The target is a DUF1499 domain-containing protein from Halodesulfovibrio.

Target sequence: MTSKDSNYTATTLDKTMEVDTSDSVLSPCPVSPNCVCSKLPQEDSHYVEPLVPKASTLAVFPKLVEYVQQLPKAELEEKASHYVRVSIRSMFLGFTDDLELFFAGDKIHVRSASRTGWYDFGVNRRRVESIRRYMENELDR

Starting minibinder: NEAEEMLEILRGGEAERYYQALRRAIREQGYEELLEDFDLDPFKEFMSQLASSDDPETQEKFRRIMRLIRRELQ

Every structure and outcome here is computed from a model of the interface, so each is a prediction rather than a measurement.

Variant 1. In helix 4 of the starting binder, the first parent, F46 rests against the target's F95, Y119 and F121. What does the swap F46->V do?

Prediction: It is predicted to be harmful, and the parent stays. The binder can no longer be placed reliably on the target. Valine is probably too short to reach across this aromatic cluster.

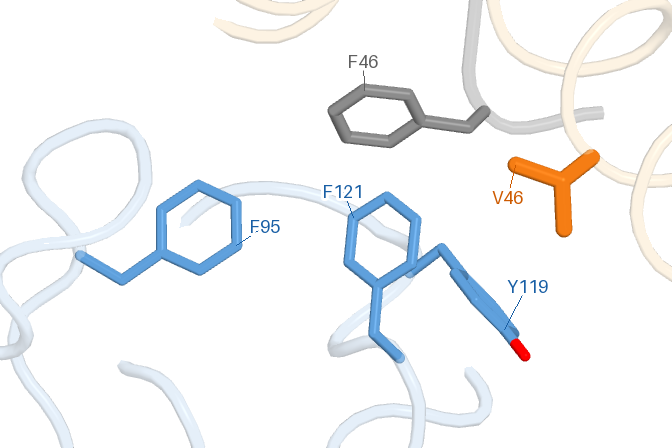
F46->V beside target F95, Y119 and F121, with the old side chain in gray, the new one in orange and target residues in blue. These views use one predicted model apiece and draw its polar contacts as dashes; the text follows the consensus of the predictions, so the two can differ.

Variant 2. The binder's loop residue Y31 touches target M91 and F92, while its Q49, in helix 4, meets target W118. How does Y31->L/Q49->L fare?

Prediction: The pair is predicted to be harmful and is dropped. No dependable binding mode emerges. Leucine may fit one or both sites poorly, but the effects cannot be separated.

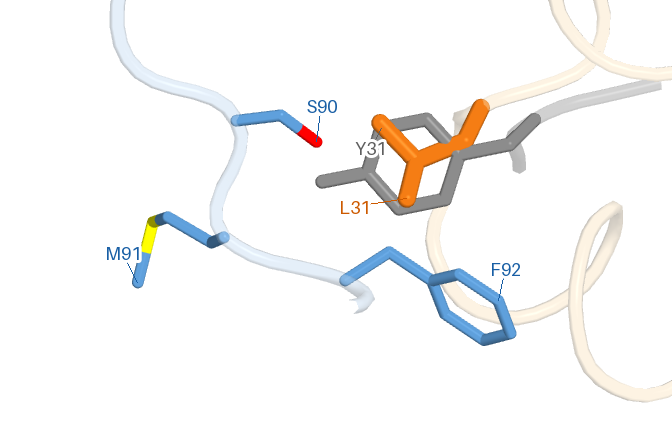
Y31->L beside target S90, M91 and F92.

Variant 3. With Y31 still against target M91 and F92, and Q49 against target W118, what comes of Y31->F/Q49->H?

Prediction: This is predicted to be very helpful, and it becomes the parent. Both new residues keep the old partners. Binder F46 and L50 gain contact with target G117, and binder K61 now lies near the like-charged target R89. Losing a hydroxyl may suit the greasy M91 and F92, and histidine may lie well against tryptophan, though neither swap can be credited alone.

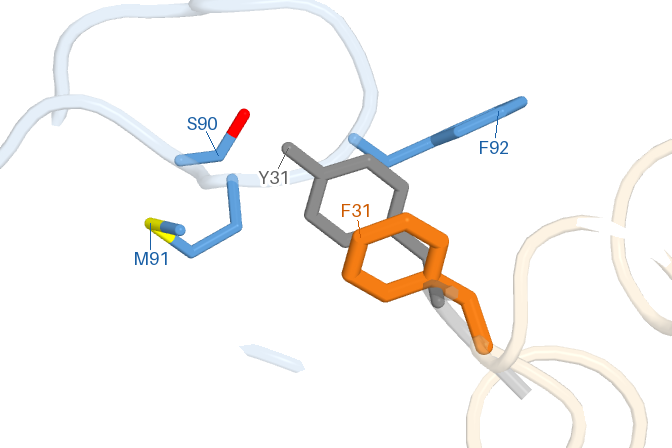
Y31->F with target S90, M91 and F92.

Variant 4. K61, in binder helix 5, lies along target L93, G94 and F95, close to the positive R89. What follows from K61->L?

Prediction: The swap is predicted to be very harmful and is discarded. The binder's placement becomes uncertain. Lysine's reach and its ability to hydrogen-bond to the target backbone, seen in the starting design, probably outweigh any repulsion from R89.

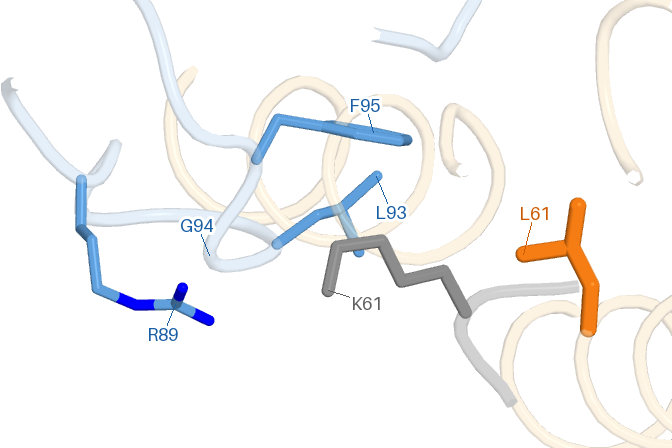
K61->L laid onto the parent's pose, with target R89, L93, G94 and F95.

Variant 5. Binder loop residue F38 touches target Y119 and F121. Binder F46 meets those residues plus F95 and G117, and binder H49 meets target W118. What about F38->W/F46->K/H49->L?

Prediction: Together these are predicted to be very harmful, so the parent stands. The model finds no convincing complex. A lysine charge inside the aromatic cluster is a plausible cause, but the other swaps may contribute.

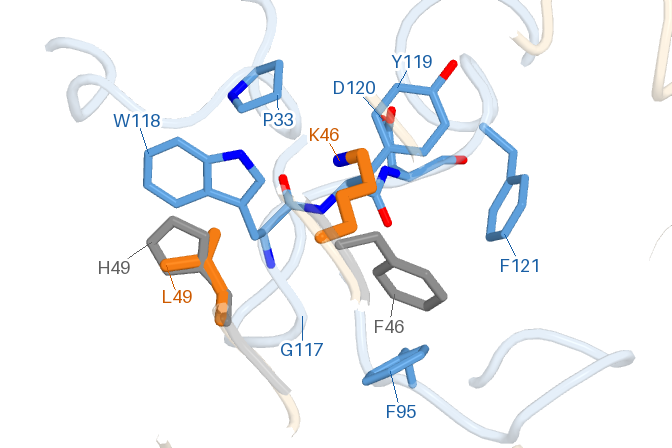
F46->K/H49->L laid onto the parent's pose, near target F95, G117, W118, Y119 and F121.

Variant 6. In binder helix 4, E45 grazes target W118. In helix 5, T58 grazes target T116 and R64 leans on target L93. What is the effect of E45->R/T58->D/R64->M?

Prediction: The combination is predicted to be helpful, and all three swaps carry forward. D58 hydrogen-bonds to target T116 and the backbone of G117, while R45 and M64 only brush W118 and L93, respectively. Target G117 gains contact with binder H49 as its packing with L50 fades, and binder K61 loses target G94. The new hydrogen bonds are the likeliest benefit, although this variant does not isolate them.

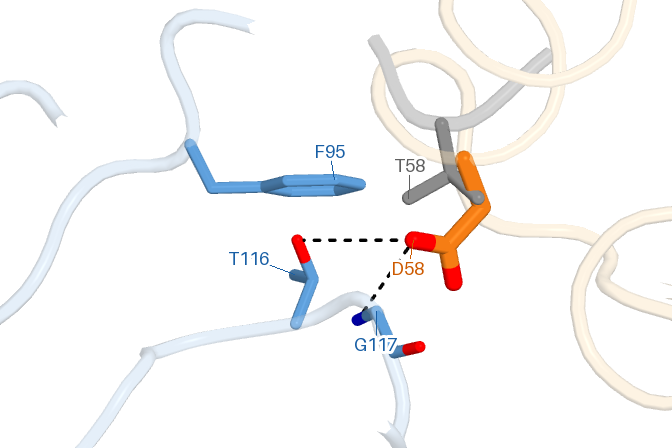
T58->D beside target F95, T116 and G117.

Variant 7. Binder D58 now hydrogen-bonds to target T116 and the G117 backbone. How does D58->Q compare?

Prediction: Glutamine is predicted to be very harmful, so aspartate stays. Q58 touches T116 but makes neither hydrogen bond, and binder F46 loses contact with G117. A short carboxylate seems to match the donors on this target loop better than a longer, neutral amide.

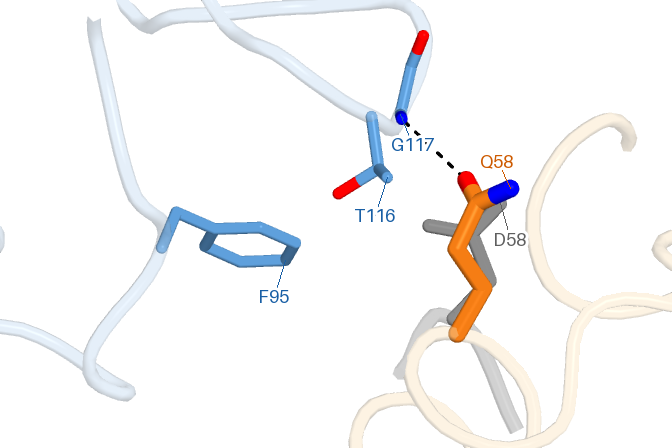
D58->Q with target F95, T116 and G117.

Variant 8. The ring of binder F38 lies against target Y119 and F121. What happens with F38->V?

Prediction: A very harmful effect is predicted, and F38 is retained. Valine keeps F121 but loses Y119, while binder D37 picks up contact with F121. The position probably needs enough reach to bridge both target rings.

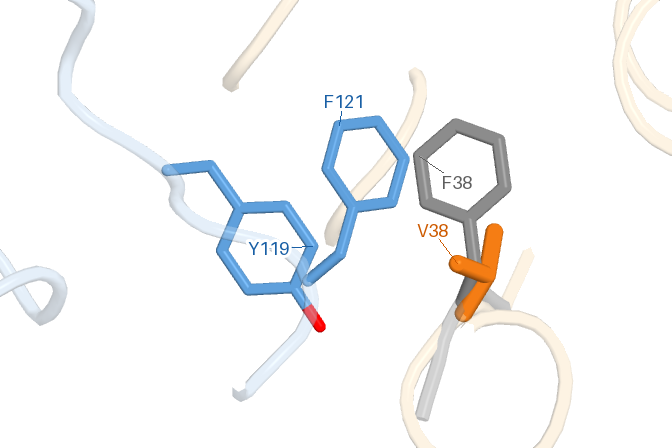
F38->V next to target Y119 and F121.

Variant 9. Binder H49 sits against target G117 and W118. What does H49->Y bring?

Prediction: Tyrosine is predicted to be very harmful and is not kept. The model cannot settle on a bound arrangement. The larger ring may crowd the target loop where histidine fits.

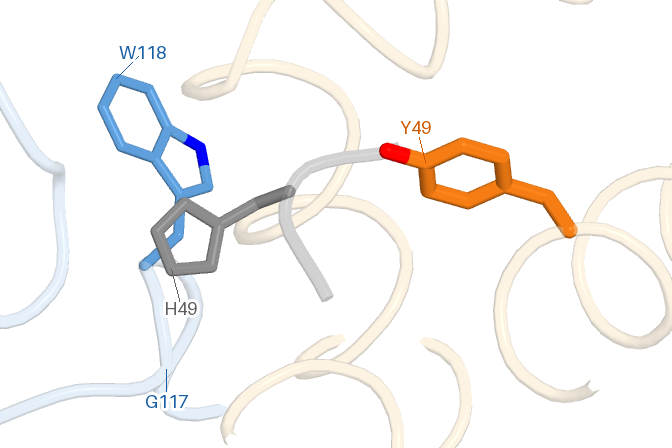
H49->Y laid onto the parent's pose, with target G117 and W118.

Variant 10. Binder loop residue D37 hydrogen-bonds through its backbone to target Y119, and binder H49 touches target G117 and W118. Where does D37->I/H49->F lead?

Prediction: The pair is predicted to be very harmful, leaving the parent in place. There is no trustworthy pose to inspect. The result fits the idea that a six-membered ring suits position 49 poorly, though isoleucine could also disturb the binder's loop.

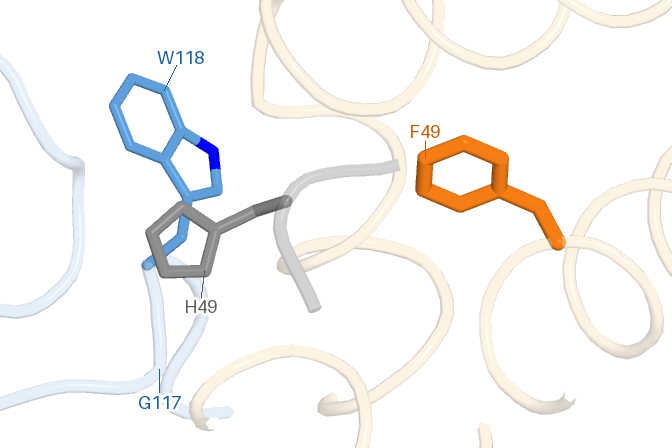
H49->F laid onto the parent's pose, beside target G117 and W118.

Variant 11. Binder L50, in helix 4, skims target F95 and G117. Binder D58 hydrogen-bonds to target T116 and G117, while binder K61 bonds to the target's L93 backbone and touches L93 and F95. How does L50->I/D58->E/K61->I do?

Prediction: These swaps are predicted to be very harmful, and none is adopted. The binding mode is unresolved. Isoleucine cannot make lysine's side-chain hydrogen bond, and glutamate may overshoot aspartate's partners, so either could contribute.

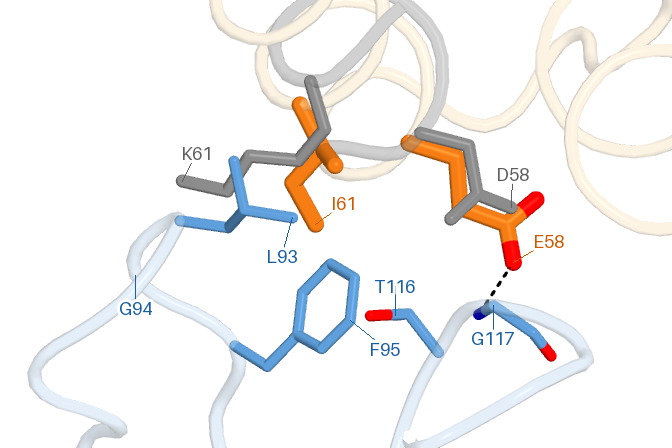
D58->E/K61->I among target L93, G94, F95, T116 and G117.

Variant 12. R11, in binder helix 1, has no lasting contact with the target, and L34, in helix 3, meets target F92 and F121. What results from R11->E/L34->I?

Prediction: The change is predicted to be very harmful and is set aside. E11 still has no steady partner and I34 touches the same residues, so the contacts do not explain the outcome.

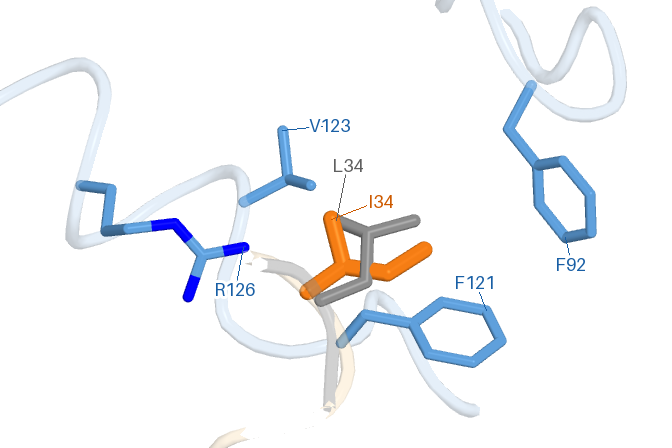
L34->I with target F92, F121, V123 and R126.

Variant 13. P42, in binder helix 4, rests on target Y119. What does P42->H do?

Prediction: Histidine is predicted to be helpful, and this variant becomes the parent. H42 still touches Y119, so no new partner explains the gain. Its flat ring may sit better against tyrosine, or removing proline may relax the local backbone.

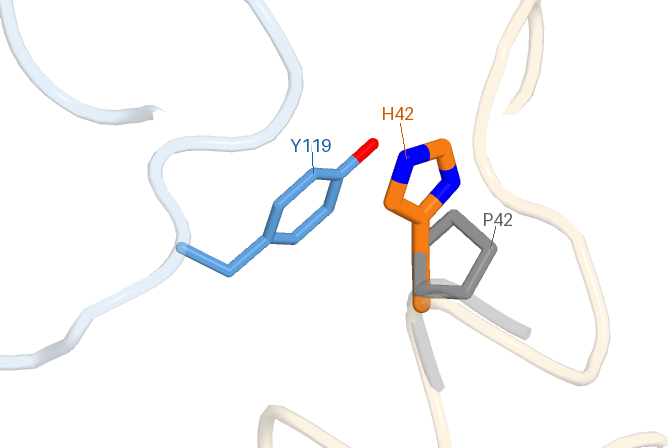
P42->H next to target Y119.

Variant 14. Binder F31 covers target M91 and F92, and binder F38 covers target Y119 and F121. What is expected of F31->G/F38->A?

Prediction: Removing both rings is predicted to be very harmful, so both stay. The binder has no well-defined position on the target. Lost hydrophobic surface is the likely cause, perhaps compounded by glycine's flexibility.

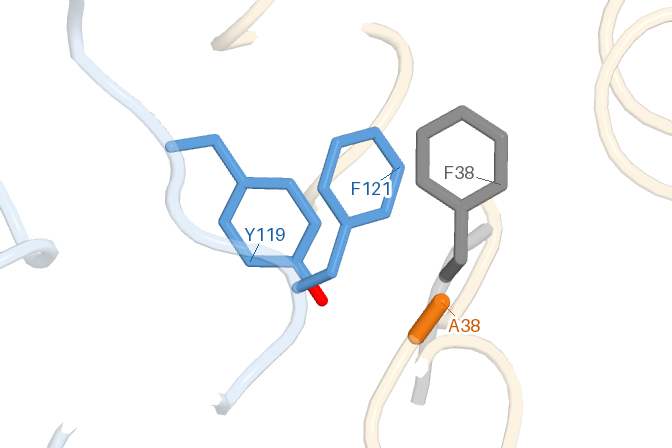
F38->A beside target Y119 and F121.

Variant 15. I26, in binder helix 2, contacts target F92 and F121. Binder K61 runs along target L93, G94 and F95 near R89, hydrogen-bonding to the L93 backbone. How does I26->H/K61->Y turn out?

Prediction: It is predicted to be very harmful, and the parent is unchanged. The modelled complex is too uncertain to show new contacts. Histidine may be too polar for its site, and tyrosine may be unable to follow lysine's path.

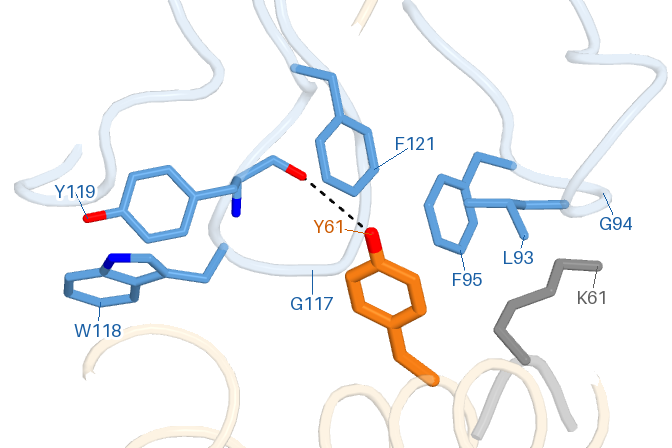
K61->Y with target L93, G94, F95, G117, W118, Y119 and F121.

Variant 16. Binder F46 nestles among target F95, G117, Y119 and F121. What comes of F46->W?

Prediction: Tryptophan is predicted to be harmful, and phenylalanine remains. W46 keeps Y119 and F121, reaches target L93 and W118, and hydrogen-bonds to the G117 backbone. However, it gives up F95, and binder H49 loses G117. The bulkier ring seems to disturb a fit that its new contacts cannot replace.

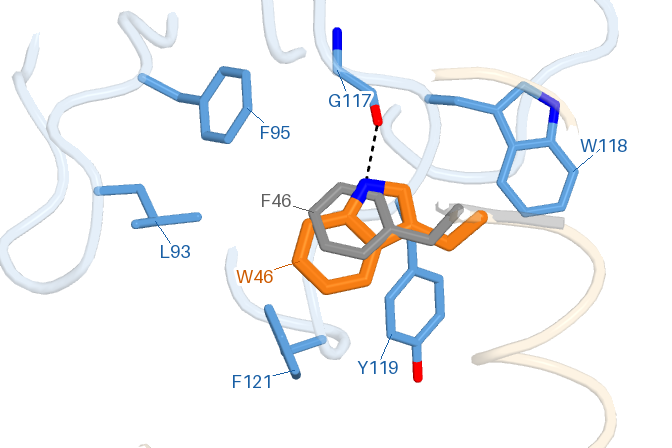
F46->W among target L93, F95, G117, W118, Y119 and F121.

The best design overall is variant 13, which carries Y31->F/P42->H/E45->R/Q49->H/T58->D/R64->M. Relative to the start, these swaps together are predicted to be very helpful, and the interface is modelled with confidence.

Final sequence: NEAEEMLEILRGGEAERYYQALRRAIREQGFEELLEDFDLDHFKRFMSHLASSDDPEDQEKFRMIMRLIRRELQ

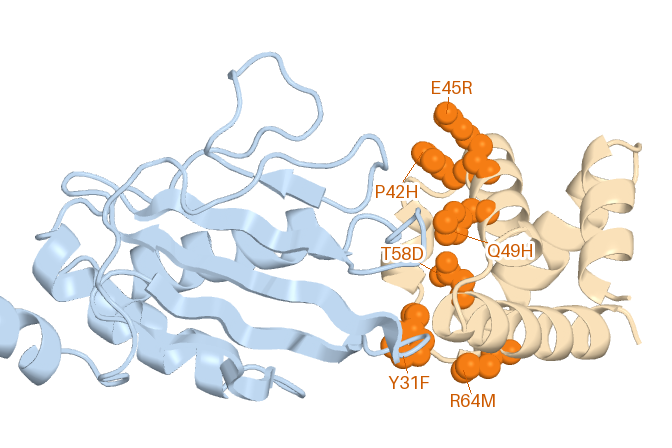
The whole final complex, with the target in pale blue, the binder in pale orange and side chains that differ from the start as orange spheres.

The predictions favor a binder that covers two largely hydrophobic target stretches, M91 to F95 and T116 to F121, with closely sized side chains. Phenylalanines at binder positions 31, 38 and 46 carry much of this packing, alongside the aliphatic I26, L34, I65 and L68. Histidine is favored at 42, against target Y119, and at 49, against target G117 and W118. The favored polar residues are a short aspartate at 58, bonding to target T116 and G117, and a long lysine at 61, reaching the target's L93 backbone.

The predictions argue against shrinking the binder's F38, making F46 smaller or larger, placing a bulkier ring at 49, trading D58 for glutamine, or making K61 hydrophobic, even with a like charge nearby.